The surface this binder covers on bacterial acyl carrier protein is mostly helical: a strip of methionine, leucine, isoleucine and valine side chains, with acidic residues at either end. The binder is an antibody Fv with a heavy chain (HC) and a light chain (LC).

Target sequence: MTDEIKLELLADLFECEVEDLSAEMSVDEIENWDSMTKLSLIVLMDDECGKTLTSDGIKAFKTVRDIMDFMG

Starting design: VH: QVQLVQSGAEVKKPGASVKVSCKASGYEGGLYVIHWVRQAPGQGLEWMGWILFAVDFTNFAQIFQGRVTLTRDTSISTAYMDLNRLKSDDTAVYYCARDSAKQARPLLFILEVWGAGTTVTVSS VL: DIQMTQSPSSLSASVGDRVTITCQASQDISDYLNWYQQQPGKAPKLLIYDADNLFTGVPSRFSGSGSGTDFTFTISSLQPEDIGTYYCQQFYRSLTFGGGTKLEIK

Co-folded model of the target and the binder:
């Protein structure tokens, strides 16, 4: 999965434009970094990436790049 | 087809705690969320919280902050709702509910399968 | 918090009548709204999901419509078994039920 596709999936999930999302962004800069978004991320990782994301895994994410690296 | 089987009725005194169980049966794989919803006598439905069963990730309605705990035991496909410091107005039927694991996102918040409910009575 | 205002709180109708129930959201929730029926003494059951999709096995006399803030649930021809309380439920970023509409057969 390319970085372009990863950013497109994450932009849809974060309900923002892909142009407003970059790998260098802190997760704290994501406007809706709440429990609903974290749930959606766990589901996306399972469905699109074949990855099991845990609560500890989410807590470890500092940047969008960290999320993208977990996607594979 | 998924069935949710809840534990039996409880009678409690004010200040006590209650633990209600919700066992999923009828094999369905996948990632799913168990919701807890209560209904006081003659009142409407009140959402309490949810737990993502596979990874023990939870969210609660603000009014239950500090009083409700949601847990699960994946080995027996069972979710639990603990409510502490019970008051008389916690008297209600407590339901568990989930979506079908066969549904696409965002269908995790469509409560298509419901347990029969567990009556909790809090009286002195 | 997203508040759901459901109207009316109760109504009485005859078999064969068209019944209409509404829900209004305090903000735009797109089509993230479900409708449930709860018959006396029973758990709720899903009728309509995503505002206008009929759940499998639900009779076609039930329908839903709307998007944004204003939603409508309709029973085209009321049957005796439709007695109960009907709830809307939004799931945009949180979960909130409407107050319910108690439907009686006169």
């Amino acid at each position: 999965m390319t970085d372009e596709i990863k950013l497109e999936l994450l932009a849809d999930l974060f309900e923002c434009e892909v142009e407003d999302l970059s790998a260098e962004m802190s997760v704290d800069e994501i406007e809706n970094w709440d429990s609903m978004t974290k749930l959606s991320l766990i589901v996306l990782m399972d469905d699109e990436c074949g990855k099991t994301l845990t609560s500890d895994g989410i807590k470890a994410f500092k940047t969008v790049r960290d999320i993208m690296d977990f996607m594979g | 087809q998924v069935q949710l089987v809840q534990s039996g009725a409880e009678v409690k005194k004010p200040g006590a705690s209650v633990k209600v169980s919700c066992k999923a049966s009828g094999y369905e794989g996948g990632l799913y969320v168990i919701h807890w919803v209560r209904q006081a006598p003659g009142q409407g439905l009140e959402w309490m919280g949810w737990i993502l069963f596979a990874v023990d990730f939870t969210n609660f309605a603000q009014i239950f902050q500090g009083r409700v705990t949601l847990t699960r035991d994946t080995s027996i496909s069972t979710a639990y709702m603990d409510l502490n410091r019970l008051k008389s107005d916690d008297t209600a039927v407590y339901y568990c509910a989930r979506d079908s694991a066969k549904q696409a996102r965002p269908l995790l918040f469509i409560l298509e399968v419901w347990g029969a409910g567990t009556t909790v009575t809090v009286s002195s | 918090d997203i508040q759901m205002t459901q109207s009316p709180s109760s109504l009485s109708a005859s078999v064969g009548d068209r019944v209409t129930i509404t829900c209004q959201a305090s903000q735009d929730i797109s089509d993230y709204l479900n409708w449930y029926q709860q018959q006396p003494g029973k758990a709720p059951k899903l009728l309509i999901y995503d505002a206008d999709n009929l759940f499998t096995g639900v009779p076609s006399r039930f329908s839903g419509s709307g998007s944004g803030t204003d939603f409508t649930f309709t029973i085209s021809s009321l049957q005796p078994e439709d007695i109960g309380t009907y709830y809307c439920q939004q799931f945009y970023r949180s979960l909130t039920f409407g107050g319910g509409t108690k439907l009686e057969i006169k």

Nothing here has been measured, and every structure and outcome is a computed prediction. Numbering is sequential along each chain. Binder residues carry HC or LC, and unlabelled residues are the target's. Each variant is built on, and compared with, the best design so far, called the parent.

At the start, the HC loops gather around Leu39, Ile42 and Val43, while LC Arg93 forms a salt bridge with Asp34.

Q: Are HC F57T and HC R105Y together predicted to strengthen binding?

A: No, they probably weaken it greatly. In the parent, HC Phe57 lies against Lys38, Leu39 and Ile42, while HC Arg105 has no stable contact. The variant cannot be placed on the target with confidence, so its contacts are unknown. Threonine offers far less nonpolar surface than phenylalanine, a plausible cause, though either mutation could contribute.

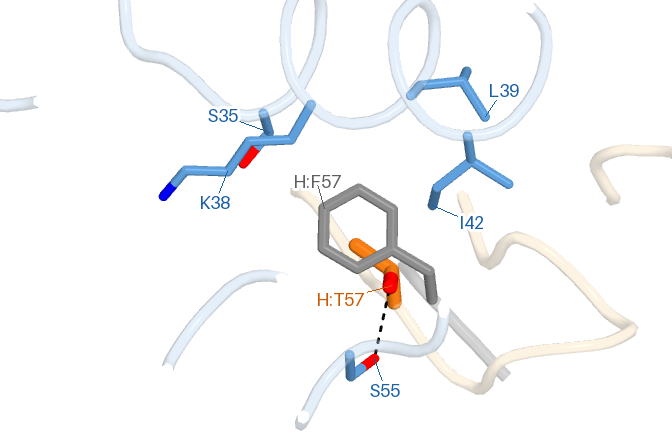
HC F57T near Lys38, Leu39 and Ile42, with the old side chain gray, the new one orange and target residues blue. These views use one predicted model apiece and draw its polar contacts as dashes; the discussion ignores those that don't recur across predictions.

Q: Where does a variant with HC V55F and HC F57D land relative to the parent?

A: Far below it in the prediction, again without a reliable pose. The parent's HC Val55 and HC Phe57 both rest on Ile42. One mutation adds bulk there, and the other puts a charge where a ring covered nonpolar side chains. Both variants lacking HC Phe57 fare badly, which suggests that the ring matters.

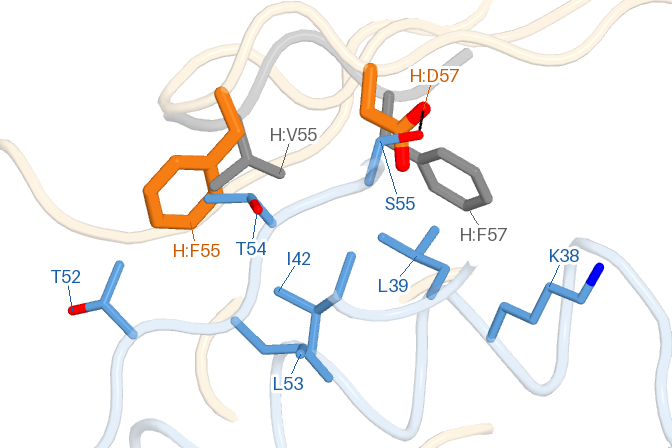
HC V55F and HC F57D near Lys38, Leu39 and Ile42.

Q: Up, down or flat: predicted binding after LC Y92H and LC R93S?

A: Down. LC Arg93 pairs with Asp34, hydrogen-bonds to Thr37 and touches Asn32 and Met36, whereas the short serine only grazes Met36. LC His92 also grazes Met36, where the tyrosine had no lasting contact. HC Trp50 picks up Ser35 and HC Phe57 picks up Ser55, but these apparently cannot make up for the arginine.

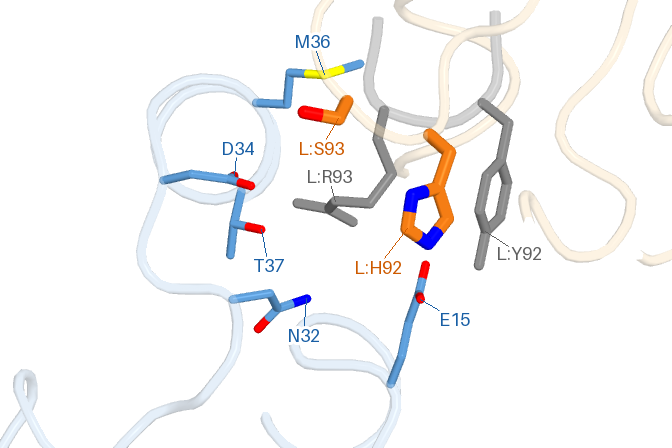
LC Y92H and LC R93S near Asn32, Asp34, Met36 and Thr37.

Q: Could you tell me whether LC S30R and LC Y32H improve predicted affinity?

A: Yes, predicted affinity improves. Neither original residue holds on to the target, but both replacements lie against Glu15, in a target loop. LC Arg30 forms a salt bridge with it and a hydrogen bond to its backbone, and LC His32 adds another hydrogen bond. Surrounding an acid with donors probably supplies a new anchor.

Elsewhere, HC Trp50 gains Ser35, HC Leu108 gains Val43, and LC Leu95 meets Met36 as LC Arg93 leaves it. This variant becomes the parent.

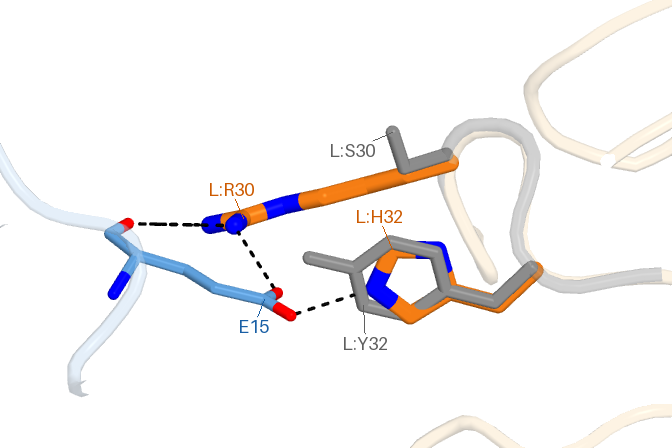
LC S30R and LC Y32H beside Glu15, with the old binder overlaid on the new pose.

Q: Are HC V33E and HC A104V expected to tighten binding?

A: No, a large loss is predicted. HC Glu33 still touches Leu39, as the valine does, but burying a carboxylate against leucine is likely to be costly. HC position 104 has no stable contact before or after. Farther off, LC His32 loses its packing on Glu15, and LC Leu95 comes off Met36.

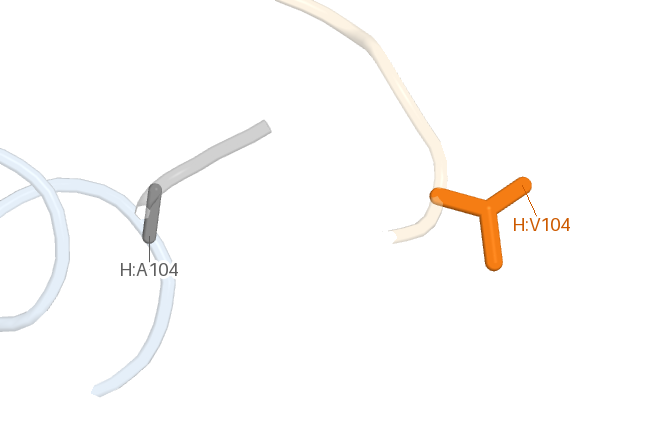
HC A104V, with the old binder overlaid on the new pose and no target residue close enough to draw.

Q: Where do HC L108I and LC R93I place the design against the parent?

A: Well below it, by a large predicted margin. HC Leu108 spans Leu39, Ser40 and Val43, and isoleucine, branching nearer the backbone, misses Ser40. In this parent LC Arg93 touches Asn32 and makes its salt bridge with Glu31, and isoleucine keeps neither contact. As with serine earlier, the missing positive charge may be part of the cost.

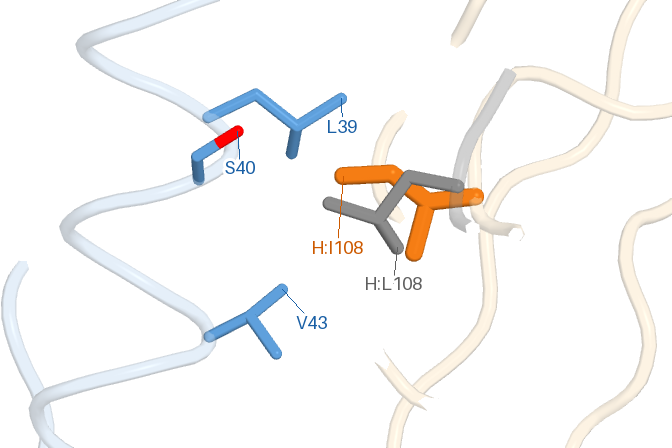
HC L108I beside Leu39, Ser40 and Val43.

Q: After HC V33Q and LC Y92R, is modelled binding up, down or flat?

A: Sharply down. LC Arg92 forms a salt bridge with Glu15, which the tyrosine only brushes, but LC His32 loses its packing there and LC Arg93 slips off Asn32. Meanwhile, HC Gln33 hardly reaches Leu39, where valine sits snugly. A new salt bridge seems poor compensation for disturbing established contacts.

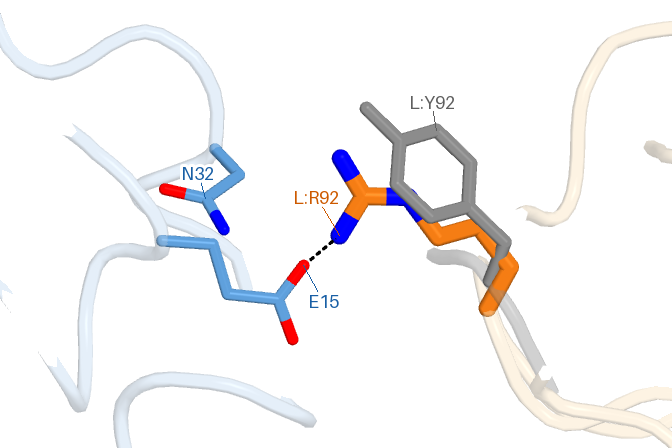
LC Y92R near Glu15 and Asn32.

Q: Would you say that HC L52Y and HC A54K improve computed affinity?

A: Yes, it is expected to improve. HC Tyr52 keeps the leucine's contacts with Leu39 and Ile42, extends to Val43 and hydrogen-bonds to Asp46. HC Lys54 forms a salt bridge with Asp46, where alanine had no steady partner. HC Leu31 gives up Ile42 and Val43. The pair appears well matched to a spot where nonpolar surface meets an acid, and both mutations are carried forward.

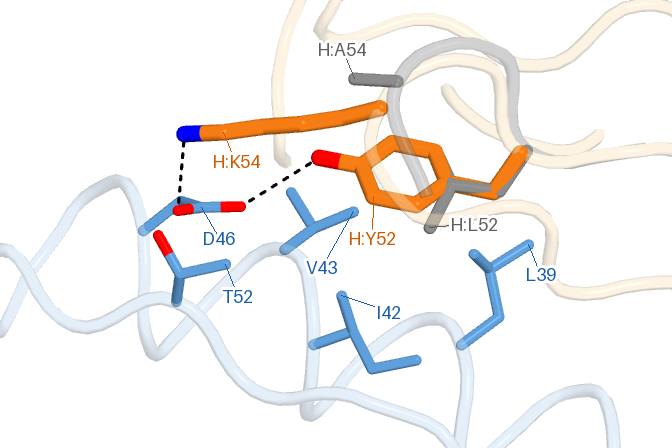
HC L52Y and HC A54K near Leu39, Ile42, Val43 and Asp46.

Q: Are HC V33Y and LC R30H predicted to strengthen binding?

A: No, it is predicted to be much weaker. LC His30, shorter than arginine and mostly uncharged, loses the salt bridge with Glu15. HC Tyr33 still contacts Leu39, but may crowd a space that suits valine. HC Tyr52 also loses its hydrogen bond to Asp46.

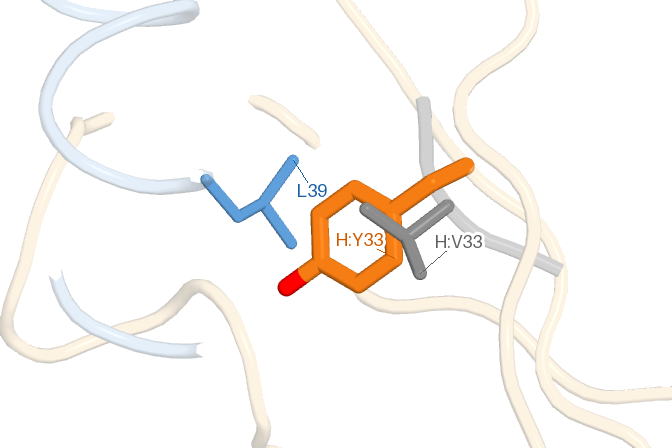
HC V33Y beside Leu39.

Q: Where does the variant carrying HC T58K and HC D99S stand relative to the parent?

A: Above it in the prediction, and it becomes the new parent. The contacts do not explain this. Neither position engages the target before or after, and Asp46 loses both its contact with HC Leu31 and its hydrogen bond with HC Tyr52. Adding a lysine and removing an aspartate makes the binder more positive, which might suit this acidic target.

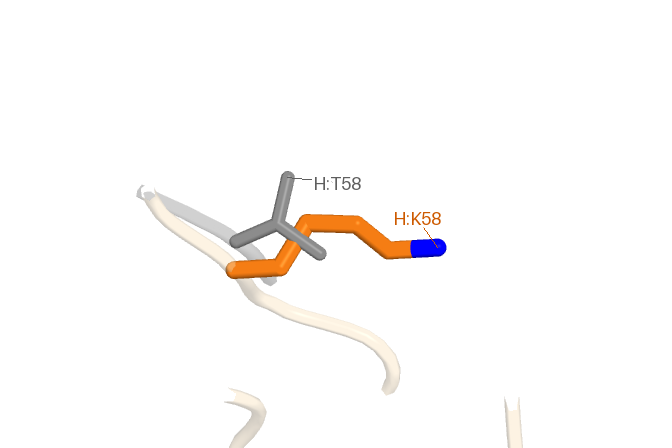
HC T58K, with no target residue close enough to draw.

Q: Up, down or flat: expected binding with HC Q103A and HC L107H?

A: Flat, so the parent stays. HC position 103 just skims Val43 as either glutamine or alanine, and HC position 107 makes no lasting contact in either form. Both seem peripheral. LC Arg93 loses its salt bridge with Glu31 at no evident cost, so that particular pairing may be dispensable.

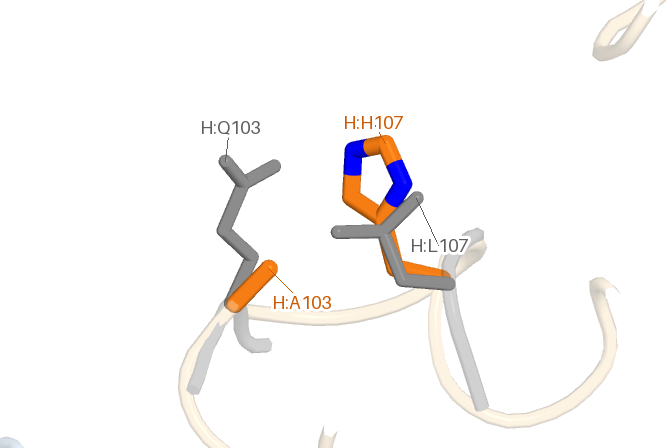
HC Q103A and HC L107H, with no target residue close enough to draw.

Q: Can you tell me whether HC F109Y and LC S94R raise modelled affinity?

A: No, predicted affinity drops steeply. HC Tyr109 keeps the phenylalanine's contacts with Met36 and Leu39 and adds a hydrogen bond to the Met36 backbone. LC Arg94, like the serine, only brushes Met36. HC Leu31 regains Asp46, but LC Arg30 loses its bond to the Glu15 backbone, and LC Arg93 loses Asn32 and its salt bridge with Glu31. Accommodating the larger side chains may displace the light chain.

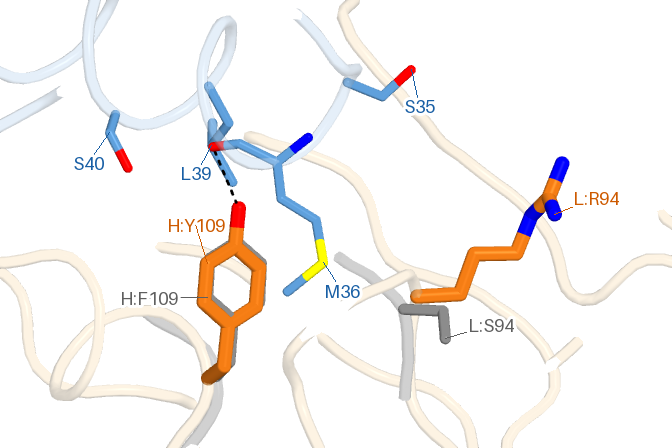
HC F109Y and LC S94R near Ser35, Met36, Leu39 and Ser40.

Q: Are HC K54R and HC A104P expected to make binding stronger?

A: No, they are probably neutral, and the parent is kept. HC Arg54 preserves the lysine's packing and salt bridge with Asp46, suggesting that either positive side chain serves. HC Pro104 gives up the alanine's faint contacts with Ser40 and Val43. HC Tyr52 recovers its hydrogen bond to Asp46 and HC Val55 meets Ile42, with no net benefit.

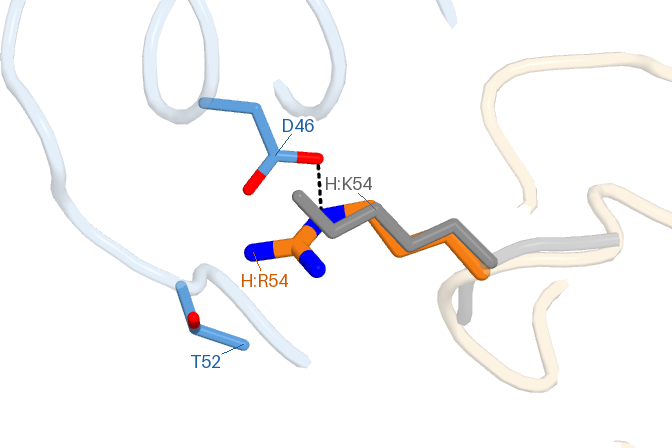
HC K54R near Asp46 and Thr52.

Q: Where do HC N59I and HC A104R leave the design relative to the parent?

A: Below it, the prediction says. HC Ile59 touches Ser35 just as the asparagine does, and HC Arg104 loses only the alanine's light brush with Ser40 and Val43. The contacts explain little, though a polar side chain may be a better neighbour for serine.

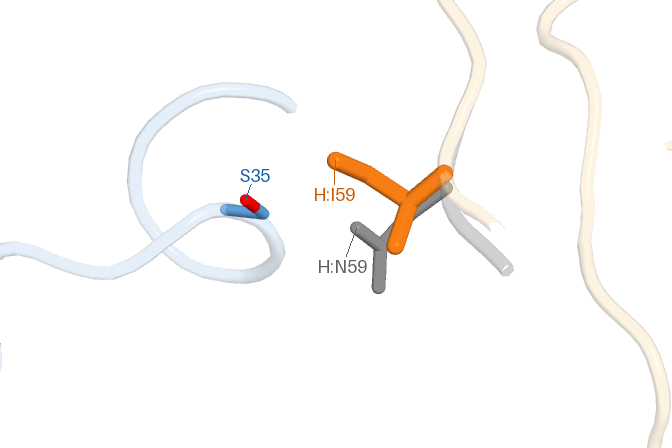
HC N59I beside Ser35.

Q: Does computed binding go up, go down or stay flat with HC W50E and HC N59Y?

A: Down. The broad ring of HC Trp50 covers Ser35 and Leu39, while glutamate scarcely reaches Leu39. HC Tyr59 keeps Ser35 and adds Met36, HC Phe57 trades Ser55 for Ser35, and LC Tyr92 settles against Glu15. Replacing an aromatic surface with a charge beside Leu39 probably outweighs these additions.

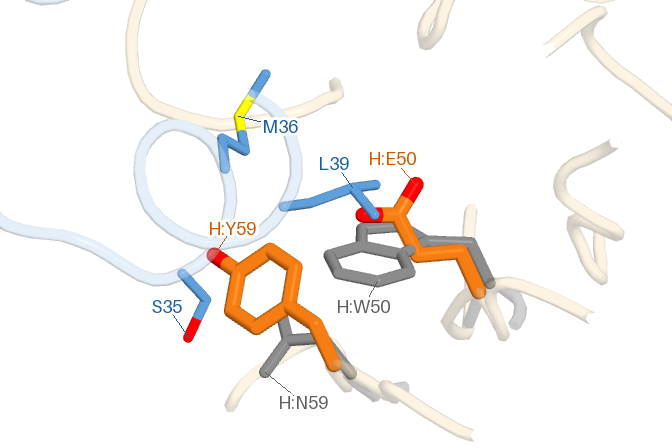
HC W50E and HC N59Y near Ser35, Met36 and Leu39.

Q: Could you say whether HC R105Y and HC F109A improve predicted affinity?

A: No, modelled affinity falls a long way. HC Ala109 loses the ring's contact with Leu39 and hardly touches Met36, likely leaving a gap, and LC Leu95 also comes off Met36. HC Tyr105 rests on Ser40, but replaces an arginine that loosely skirts Asp12, Leu13, Glu15 and Ser40. Removing a positive charge near those acids may add to the loss.

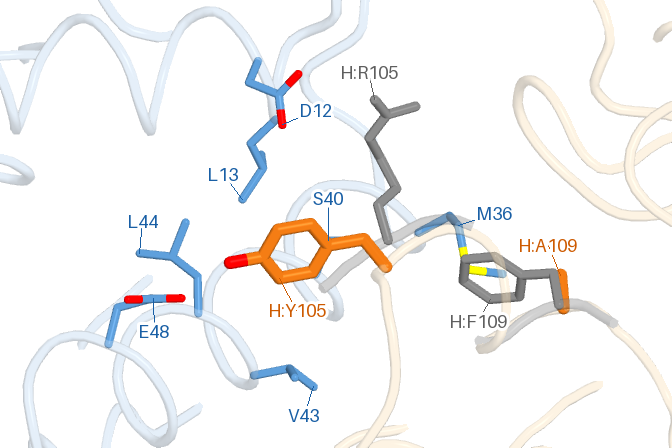
HC R105Y and HC F109A near Asp12, Leu13, Met36, Ser40 and Val43.

The best design overall carries LC S30R and LC Y32H with HC L52Y, HC A54K, HC T58K and HC D99S. It is predicted to bind far better than the starting design, and its interface is modelled with confidence.

Final design: VH: QVQLVQSGAEVKKPGASVKVSCKASGYEGGLYVIHWVRQAPGQGLEWMGWIYFKVDFKNFAQIFQGRVTLTRDTSISTAYMDLNRLKSDDTAVYYCARSSAKQARPLLFILEVWGAGTTVTVSS VL: DIQMTQSPSSLSASVGDRVTITCQASQDIRDHLNWYQQQPGKAPKLLIYDADNLFTGVPSRFSGSGSGTDFTFTISSLQPEDIGTYYCQQFYRSLTFGGGTKLEIK

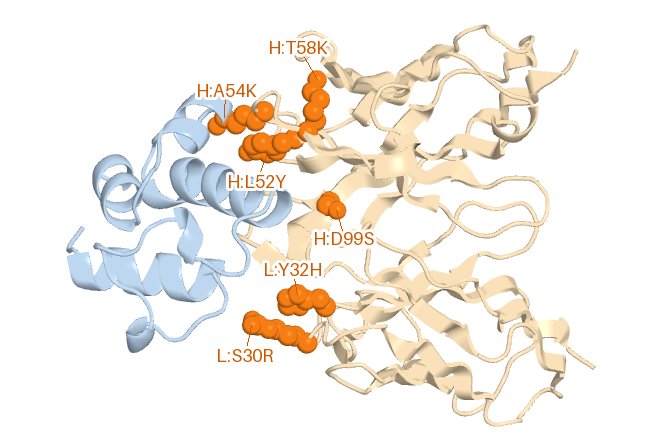
The final complex, with the target pale blue, the binder pale orange and side chains that differ from the start as orange spheres.

What does this target want from a binder? Every variant changes two residues, so preferences at single positions are inferences. The predictions favor a close nonpolar cover over Met36, Leu39, Ile42 and Val43: aromatic rings at HC positions 50, 52, 57 and 109, a compact valine at HC 33, and leucines at HC 108 and LC 95. Around that core they favor partners for the acids: LC Arg30 and LC His32 for Glu15, lysine or arginine at HC 54 for Asp46, and LC Arg93 near Glu31 and Asn32. Extra positive charge away from the contacts may also help, though added arginines bring no general benefit.

The changes to avoid, on these predictions, are acidic or polar replacements against Leu39, added bulk at HC 33, smaller side chains in place of the core rings, and new polar contacts that come at the expense of the light chain's hold on the target.